Substitutions in an antibody against a Rhodanobacter DUF2188 protein

The target was a DUF2188 domain-containing protein from an unclassified Rhodanobacter: MSVVFTIKEESNGLWGVYRDCELLIKQLTAAAAIKDGRELARLIHGQSGEAVTVALETPYSSILLARYAKPAPMLKLVAA

Starting antibody Fv, numbered sequentially along each chain: VH: QVQLVESGGGLVKPGGSLRLSCVSSGFKVNHYDMSWVRQAPGGGLEWVANIKANRNKKYYVDSVKGRFTSSRDNTKNSLFLQLNSLRAEDTGIYYCTRQILSIANWGQGTLVTVSS VL: DVVLTQSPLSLPVILGQPASISCRSSQSLVDDEGDTYLNWFQQRPGQSPRRLIYKISRRDSGVPERFSGSGSGTDFTLEISRVEAEDVGIYYCMQDLEFPYTFGQGTKVEIK

All structures and binding effects here are model predictions, and experiments might show something different.

Trial 1. Heavy Phe27Tyr/His31Phe (CDR-H1) with light Arg58Trp (CDR-L2) was inferior to the start by the score. No reliable binding pose emerged. Light Arg58 had formed a salt bridge with target Asp36, which tryptophan cannot do, but any of the substitutions could have been responsible.

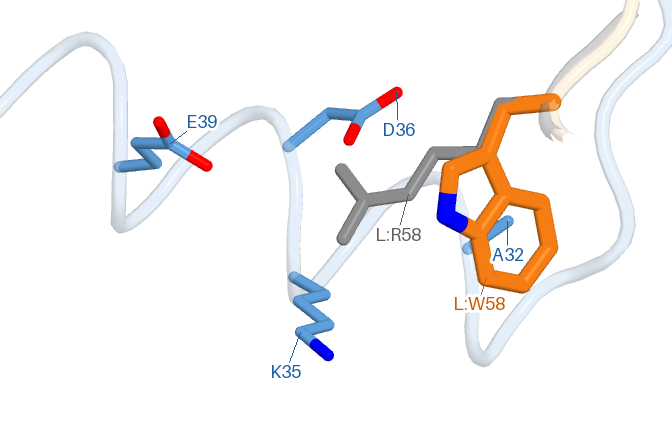
Light Arg58Trp laid onto the earlier pose near target Lys35, Asp36 and Glu39, with the old side chain gray, the new one orange and target residues blue. Only one of the repeated predictions is pictured each time, with dashes for its possible hydrogen bonds; the text goes by what most predictions agree on, which may be fewer bonds.

Trial 2. Heavy Tyr32Trp (CDR-H1) was predicted to bind more tightly and became the best design so far. Tyrosine had hydrogen-bonded to target Glu22 and rested against Leu24. Tryptophan gave up that bond but lay against both target Arg19 and Leu24, suggesting that a broad ring mattered more than the hydroxyl.

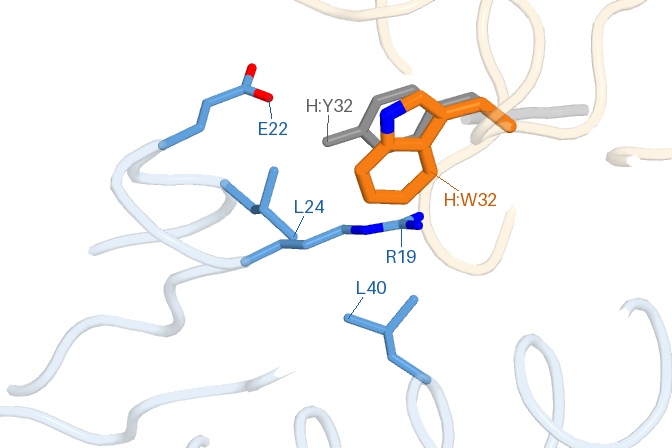
Heavy Tyr32Trp with target Arg19, Glu22, Leu24 and Leu40.

Trial 3. Heavy Lys52His/Leu101Ile (CDR-H2 and CDR-H3) was far superior by the score, and both were kept. Histidine settled against target Gln47, which lysine had only grazed. Isoleucine retained target Asp36 and Leu40 while trading Glu39 for Ile25, a more natural partner for a hydrocarbon side chain. Heavy Trp32 also reached target Ile44. The credit could not be divided between the substitutions.

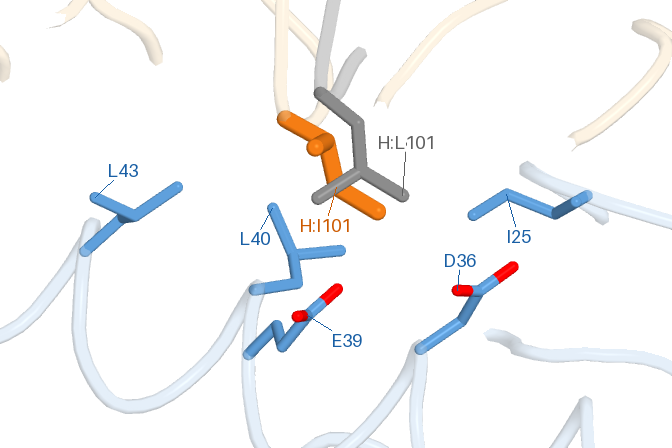
Heavy Leu101Ile with target Ile25, Asp36, Glu39, Leu40 and Leu43.

Trial 4. With heavy Ala53Arg/Arg55Leu (CDR-H2) and light Tyr54Val (framework), predicted binding was much weaker. The complex could not be modelled with confidence. The substitutions put a bulky residue beside target Ser48 and removed side chains that had hydrogen-bonded to target Asp36 and the Gly46 and Gln47 backbone, leaving several possible causes.

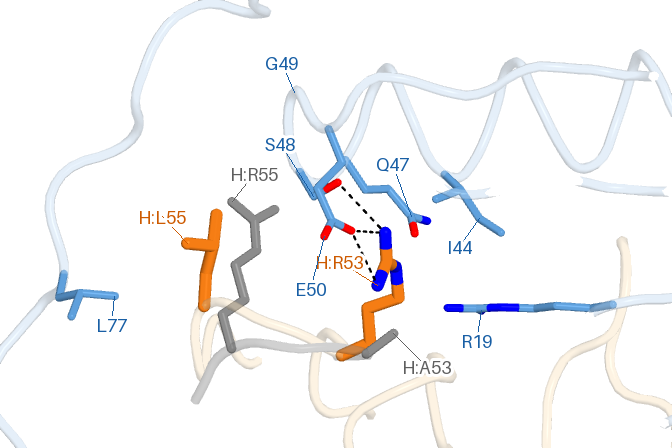
Heavy Ala53Arg/Arg55Leu with target Gln47, Ser48, Gly49 and Glu50.

Trial 5. Heavy Arg55His alone was far inferior by the score. Arginine had bonded to the backbone of target Gly46 and Gln47, at the end of a helix where carbonyl oxygens are typically exposed. Histidine only brushed Gln47 and Ser48, and neighboring heavy Ala53 and Asn54 lost contacts with target Ser48. The site probably favored a long hydrogen-bond donor.

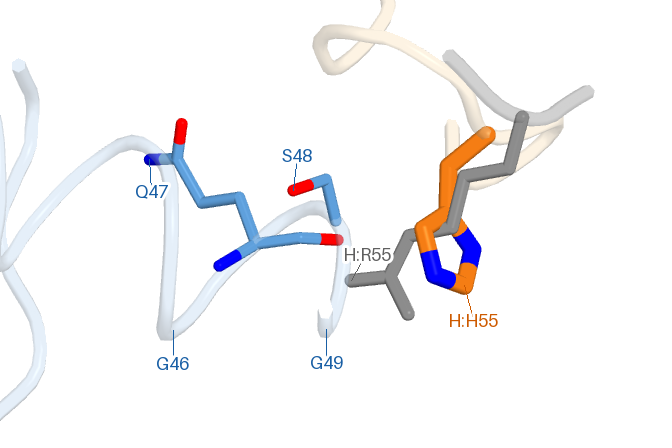
Heavy Arg55His with target Gly46, Gln47, Ser48 and Gly49.

Trial 6. Heavy His52Phe was predicted to bind much more weakly. Phenylalanine still met target Gln47 and added Met74, but heavy Ala53, Arg55 and Ile101 lost contacts with target Ser48, Gly46 and Ile25, respectively. The larger, nonpolar ring may have shifted the antibody off its better fit.

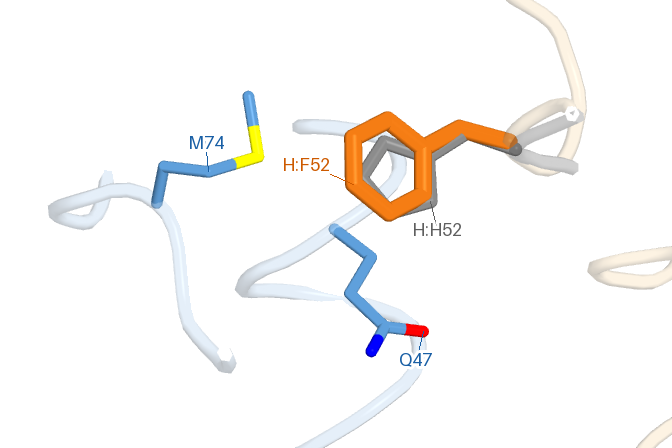
Heavy His52Phe with target Gln47 and Met74.

Trial 7. Heavy Ile100Tyr (CDR-H3) proved far inferior by the score. Isoleucine had nestled among target Leu24, Ile25 and Leu40, and the variant had no dependable pose. That hydrophobic patch probably could not accommodate a long ring with a polar tip.

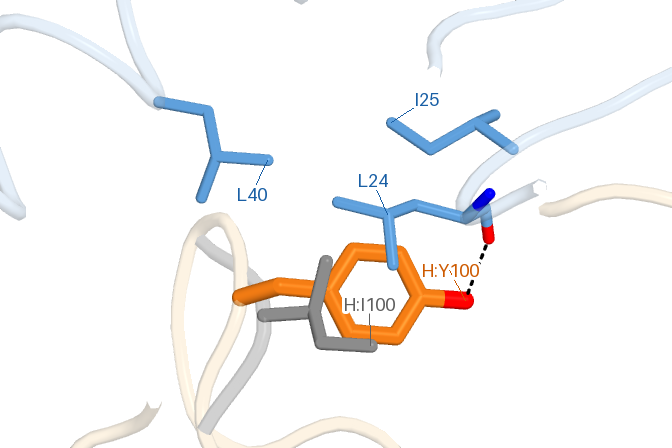
Heavy Ile100Tyr with target Leu24, Ile25 and Leu40.

Trial 8. Light Asp31Glu/Glu33Asp/Tyr37Ser (CDR-L1) greatly weakened predicted binding. Both new acids formed salt bridges with target Arg42, but light Glu31 also came close to the like-charged target Glu39. Serine lost the tyrosine's hydrogen bond to Arg42, and light Asp35 swapped its salt bridge from target Arg42 to Lys35. Rearranging acids around the arginine apparently did not offset the costs.

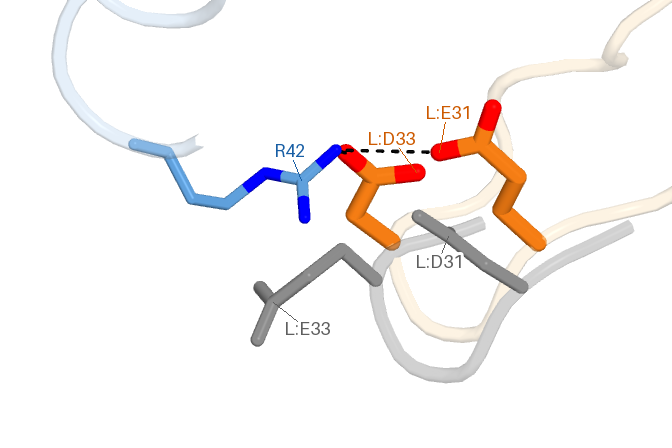
Light Asp31Glu/Glu33Asp with target Arg42.

Trial 9. Heavy Phe27Ile with light Lys55Tyr/Ser61Ala (CDR-L2) was inferior by the score. Heavy position 27 remained at the fringe of target Glu22. Light Tyr55 only skimmed target Glu39, where lysine had offered close contact and a complementary charge. Light Ala61 stayed against target Lys26 but lost serine's bond to its backbone. Either light-chain loss could have contributed.

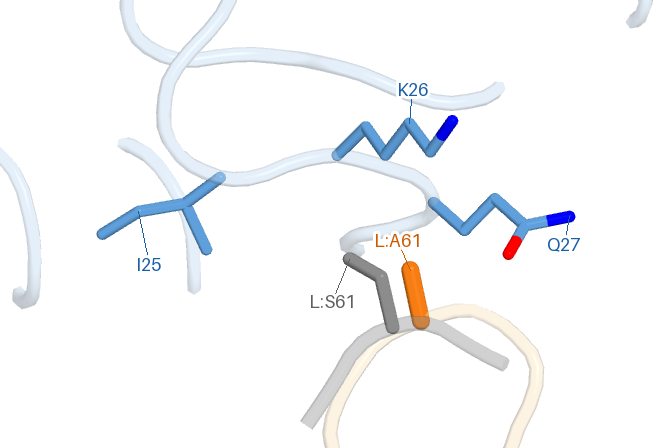
Light Ser61Ala with target Ile25, Lys26 and Gln27.

Trial 10. Heavy Gly26His (CDR-H1) gave weaker predicted binding. Glycine had scarcely met target Glu22, histidine made no lasting contact, and light Glu33 slipped off target Arg42. The contacts explained little, though the loop may have needed glycine's backbone freedom.

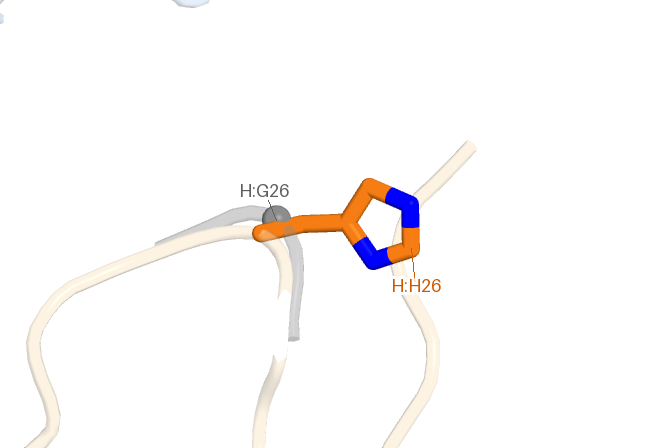
Heavy Gly26His, with no target residue close enough to draw.

Trial 11. Light Glu33Asp/Asp35Asn/Tyr54Val was far inferior by the score. Light Asp33 gained a salt bridge to target Arg42, while light positions 31 and 35 lost theirs. Valine no longer reached target Asp36, which tyrosine had both leaned on and hydrogen-bonded. Tyr54Val had also featured in the large drop of trial 4, making it a suspect, although it was never tested alone.

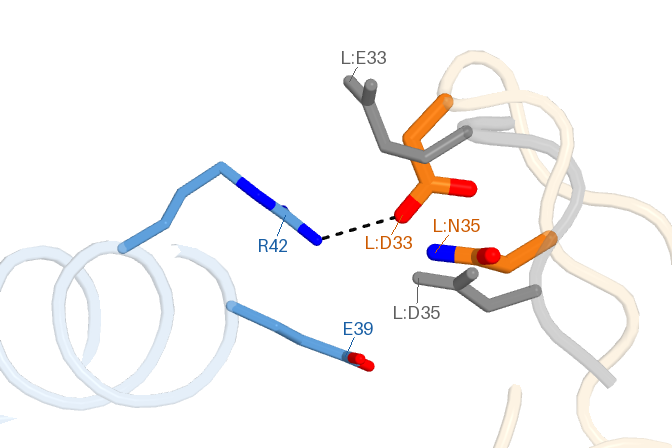
Light Glu33Asp/Asp35Asn with target Glu39 and Arg42.

Trial 12. Heavy Asp33Leu/Ala53Thr/Ile101Leu, spanning the heavy CDRs, was predicted to bind more weakly. Heavy Leu33 touched target Gln47 but could not hydrogen-bond to it. Heavy Thr53 sat only loosely by target Ser48, and heavy Asn54 lost its hold on Ser48 and Glu50. Restoring heavy Leu101 traded target Ile25 back for Glu39. Each substitution thus had a plausible cost.

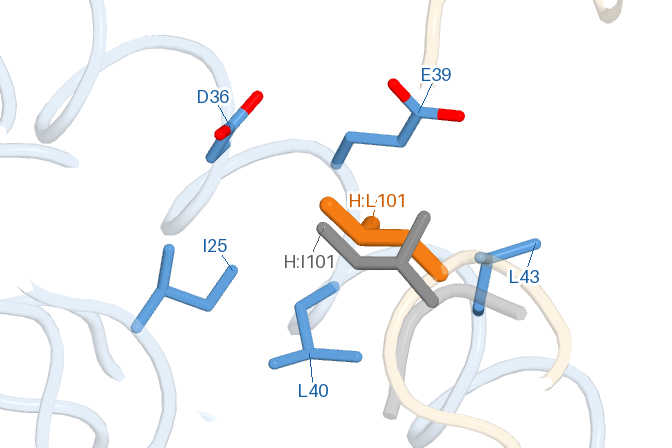
Heavy Ile101Leu with target Ile25, Asp36, Glu39, Leu40 and Leu43.

Trial 13. Heavy Asn54Met (CDR-H2) left the score about level and was not kept. Methionine lay against target Ser48 and Glu50 as asparagine had, without the hydrogen bond to the Ser48 backbone. That bond seemed dispensable, or extra nonpolar contact made up for it.

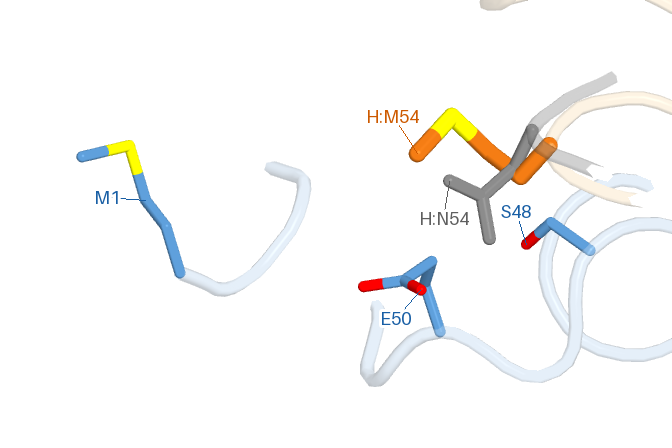
Heavy Asn54Met with target Met1, Ser48 and Glu50.

Trial 14. Light Asp35Leu (CDR-L1) tightened predicted binding and became the best design so far. Aspartate had paired with target Arg42 at the price of sitting near the negative Glu39. Leucine rested against Glu39 without repulsion, and light Glu33 took up a salt bridge to Arg42. Relieving the charge conflict probably helped, although asparagine here had not rescued the combination in trial 11.

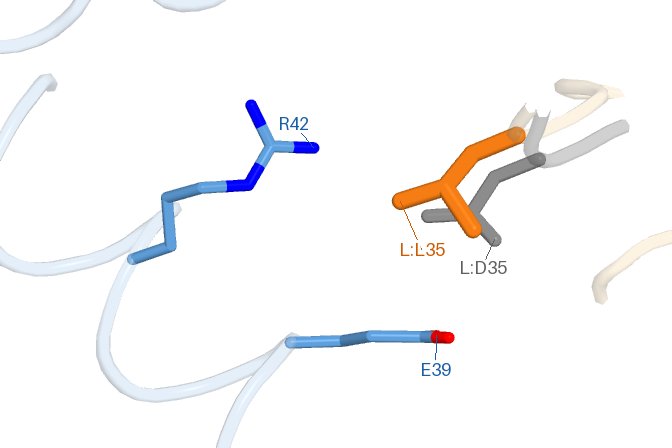
Light Asp35Leu with target Glu39 and Arg42.

Trial 15. Heavy Ala104Ser (CDR-H3) came out far inferior by the score. Neither residue made a stable contact with the target, so the contacts gave no explanation. An effect on the shape of the loop carrying heavy Ile100 and Ile101 was one possibility.

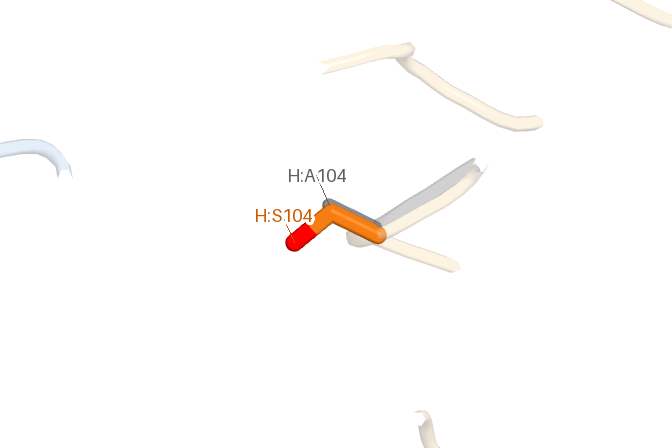
Heavy Ala104Ser, with no target residue close enough to draw.

Trial 16. Heavy His31Gly/Asp33Glu (CDR-H1) with light Ser61Gly was superior by the score, and all three were carried forward. Heavy Gly31 kept the backbone hydrogen bond to target Arg19, and the longer Glu33 still bonded to target Gln47. Light Gly61 gave up serine's bond to the target Lys26 backbone. Heavy Trp32 gained target Leu40, heavy Val2 met target Glu22, and the backbone of heavy Ala53 bonded to target Gln47 as heavy Arg55 released Gly46 and Gln47. This suggested a slightly better seating, attributable to no single substitution.

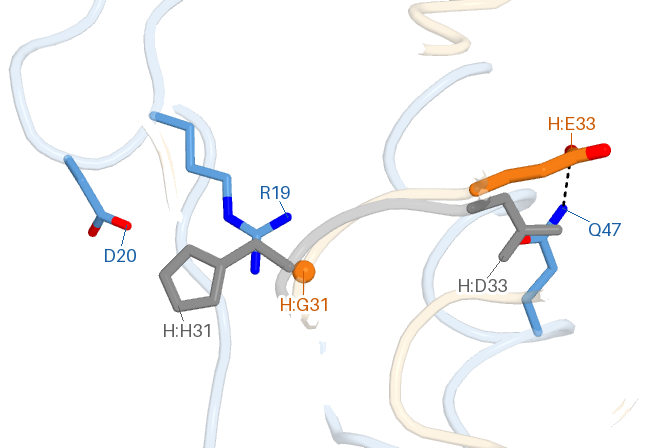
Heavy His31Gly/Asp33Glu with target Arg19, Asp20 and Gln47.

Trial 17. Heavy Trp32Leu/Arg98Thr (CDR-H1 and CDR-H3) was predicted to bind far more weakly. No trustworthy pose was found. Tryptophan had covered target Phe5, Arg19, Leu24, Leu40 and Ile44, and arginine had formed a salt bridge with target Glu22. Leucine offered less surface and threonine no charge, but their effects were not separated.

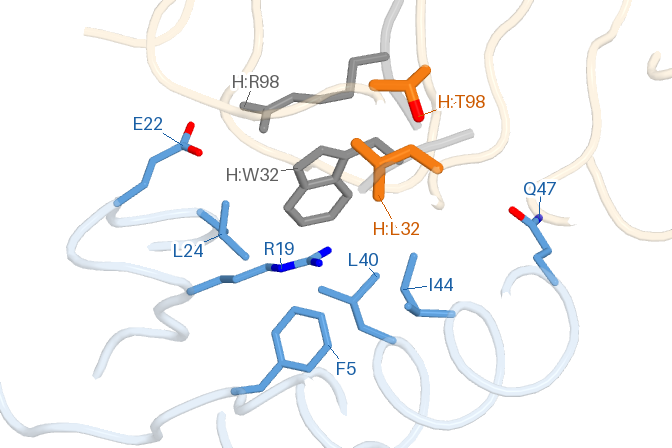
Heavy Trp32Leu/Arg98Thr laid onto the earlier pose, with target Phe5, Arg19, Glu22, Leu24, Leu40 and Ile44.

The best design overall came from trial 16 and was far superior to the start by the score, with a confidently modelled interface. It carried heavy His31Gly/Tyr32Trp/Asp33Glu/Lys52His/Leu101Ile and light Asp35Leu/Ser61Gly.

Final sequence: VH: QVQLVESGGGLVKPGGSLRLSCVSSGFKVNGWEMSWVRQAPGGGLEWVANIHANRNKKYYVDSVKGRFTSSRDNTKNSLFLQLNSLRAEDTGIYYCTRQIISIANWGQGTLVTVSS VL: DVVLTQSPLSLPVILGQPASISCRSSQSLVDDEGLTYLNWFQQRPGQSPRRLIYKISRRDGGVPERFSGSGSGTDFTLEISRVEAEDVGIYYCMQDLEFPYTFGQGTKVEIK

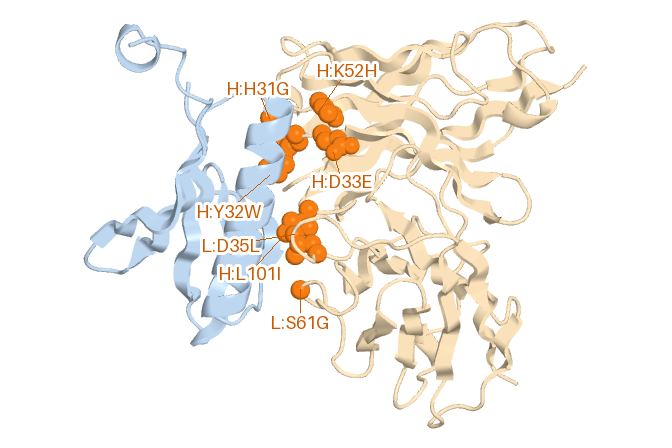
The whole final complex, with the target pale blue, the binder pale orange and side chains that differ from the start as orange spheres.

For this target, the predictions favored hydrophobic cover of Leu24, Ile25, Leu40 and Ile44, supplied by a broad tryptophan at heavy 32 and compact isoleucines at heavy 100 and 101. At the helix end around target Gln47 and Ser48, they favored polar partners: glutamate at heavy 33, histidine at heavy 52 and a long arginine at heavy 55. Heavy 54 tolerated methionine.

Around that core, the favored design matched the target's charges, with heavy Arg98 at target Glu22, light Arg58 at target Asp36 and Glu39, and light Glu33 at target Arg42. It also kept light Tyr54 bonded to target Asp36. These were never changed alone, so their individual worth was less certain. At light 35, beside target Glu39, neutral leucine was preferred to an acid.

The predictions argued against tyrosine at heavy 100, phenylalanine at heavy 52 and histidine at heavy 55. They also favored leaving heavy Gly26 and Ala104 alone, even though these made little or no contact with the target.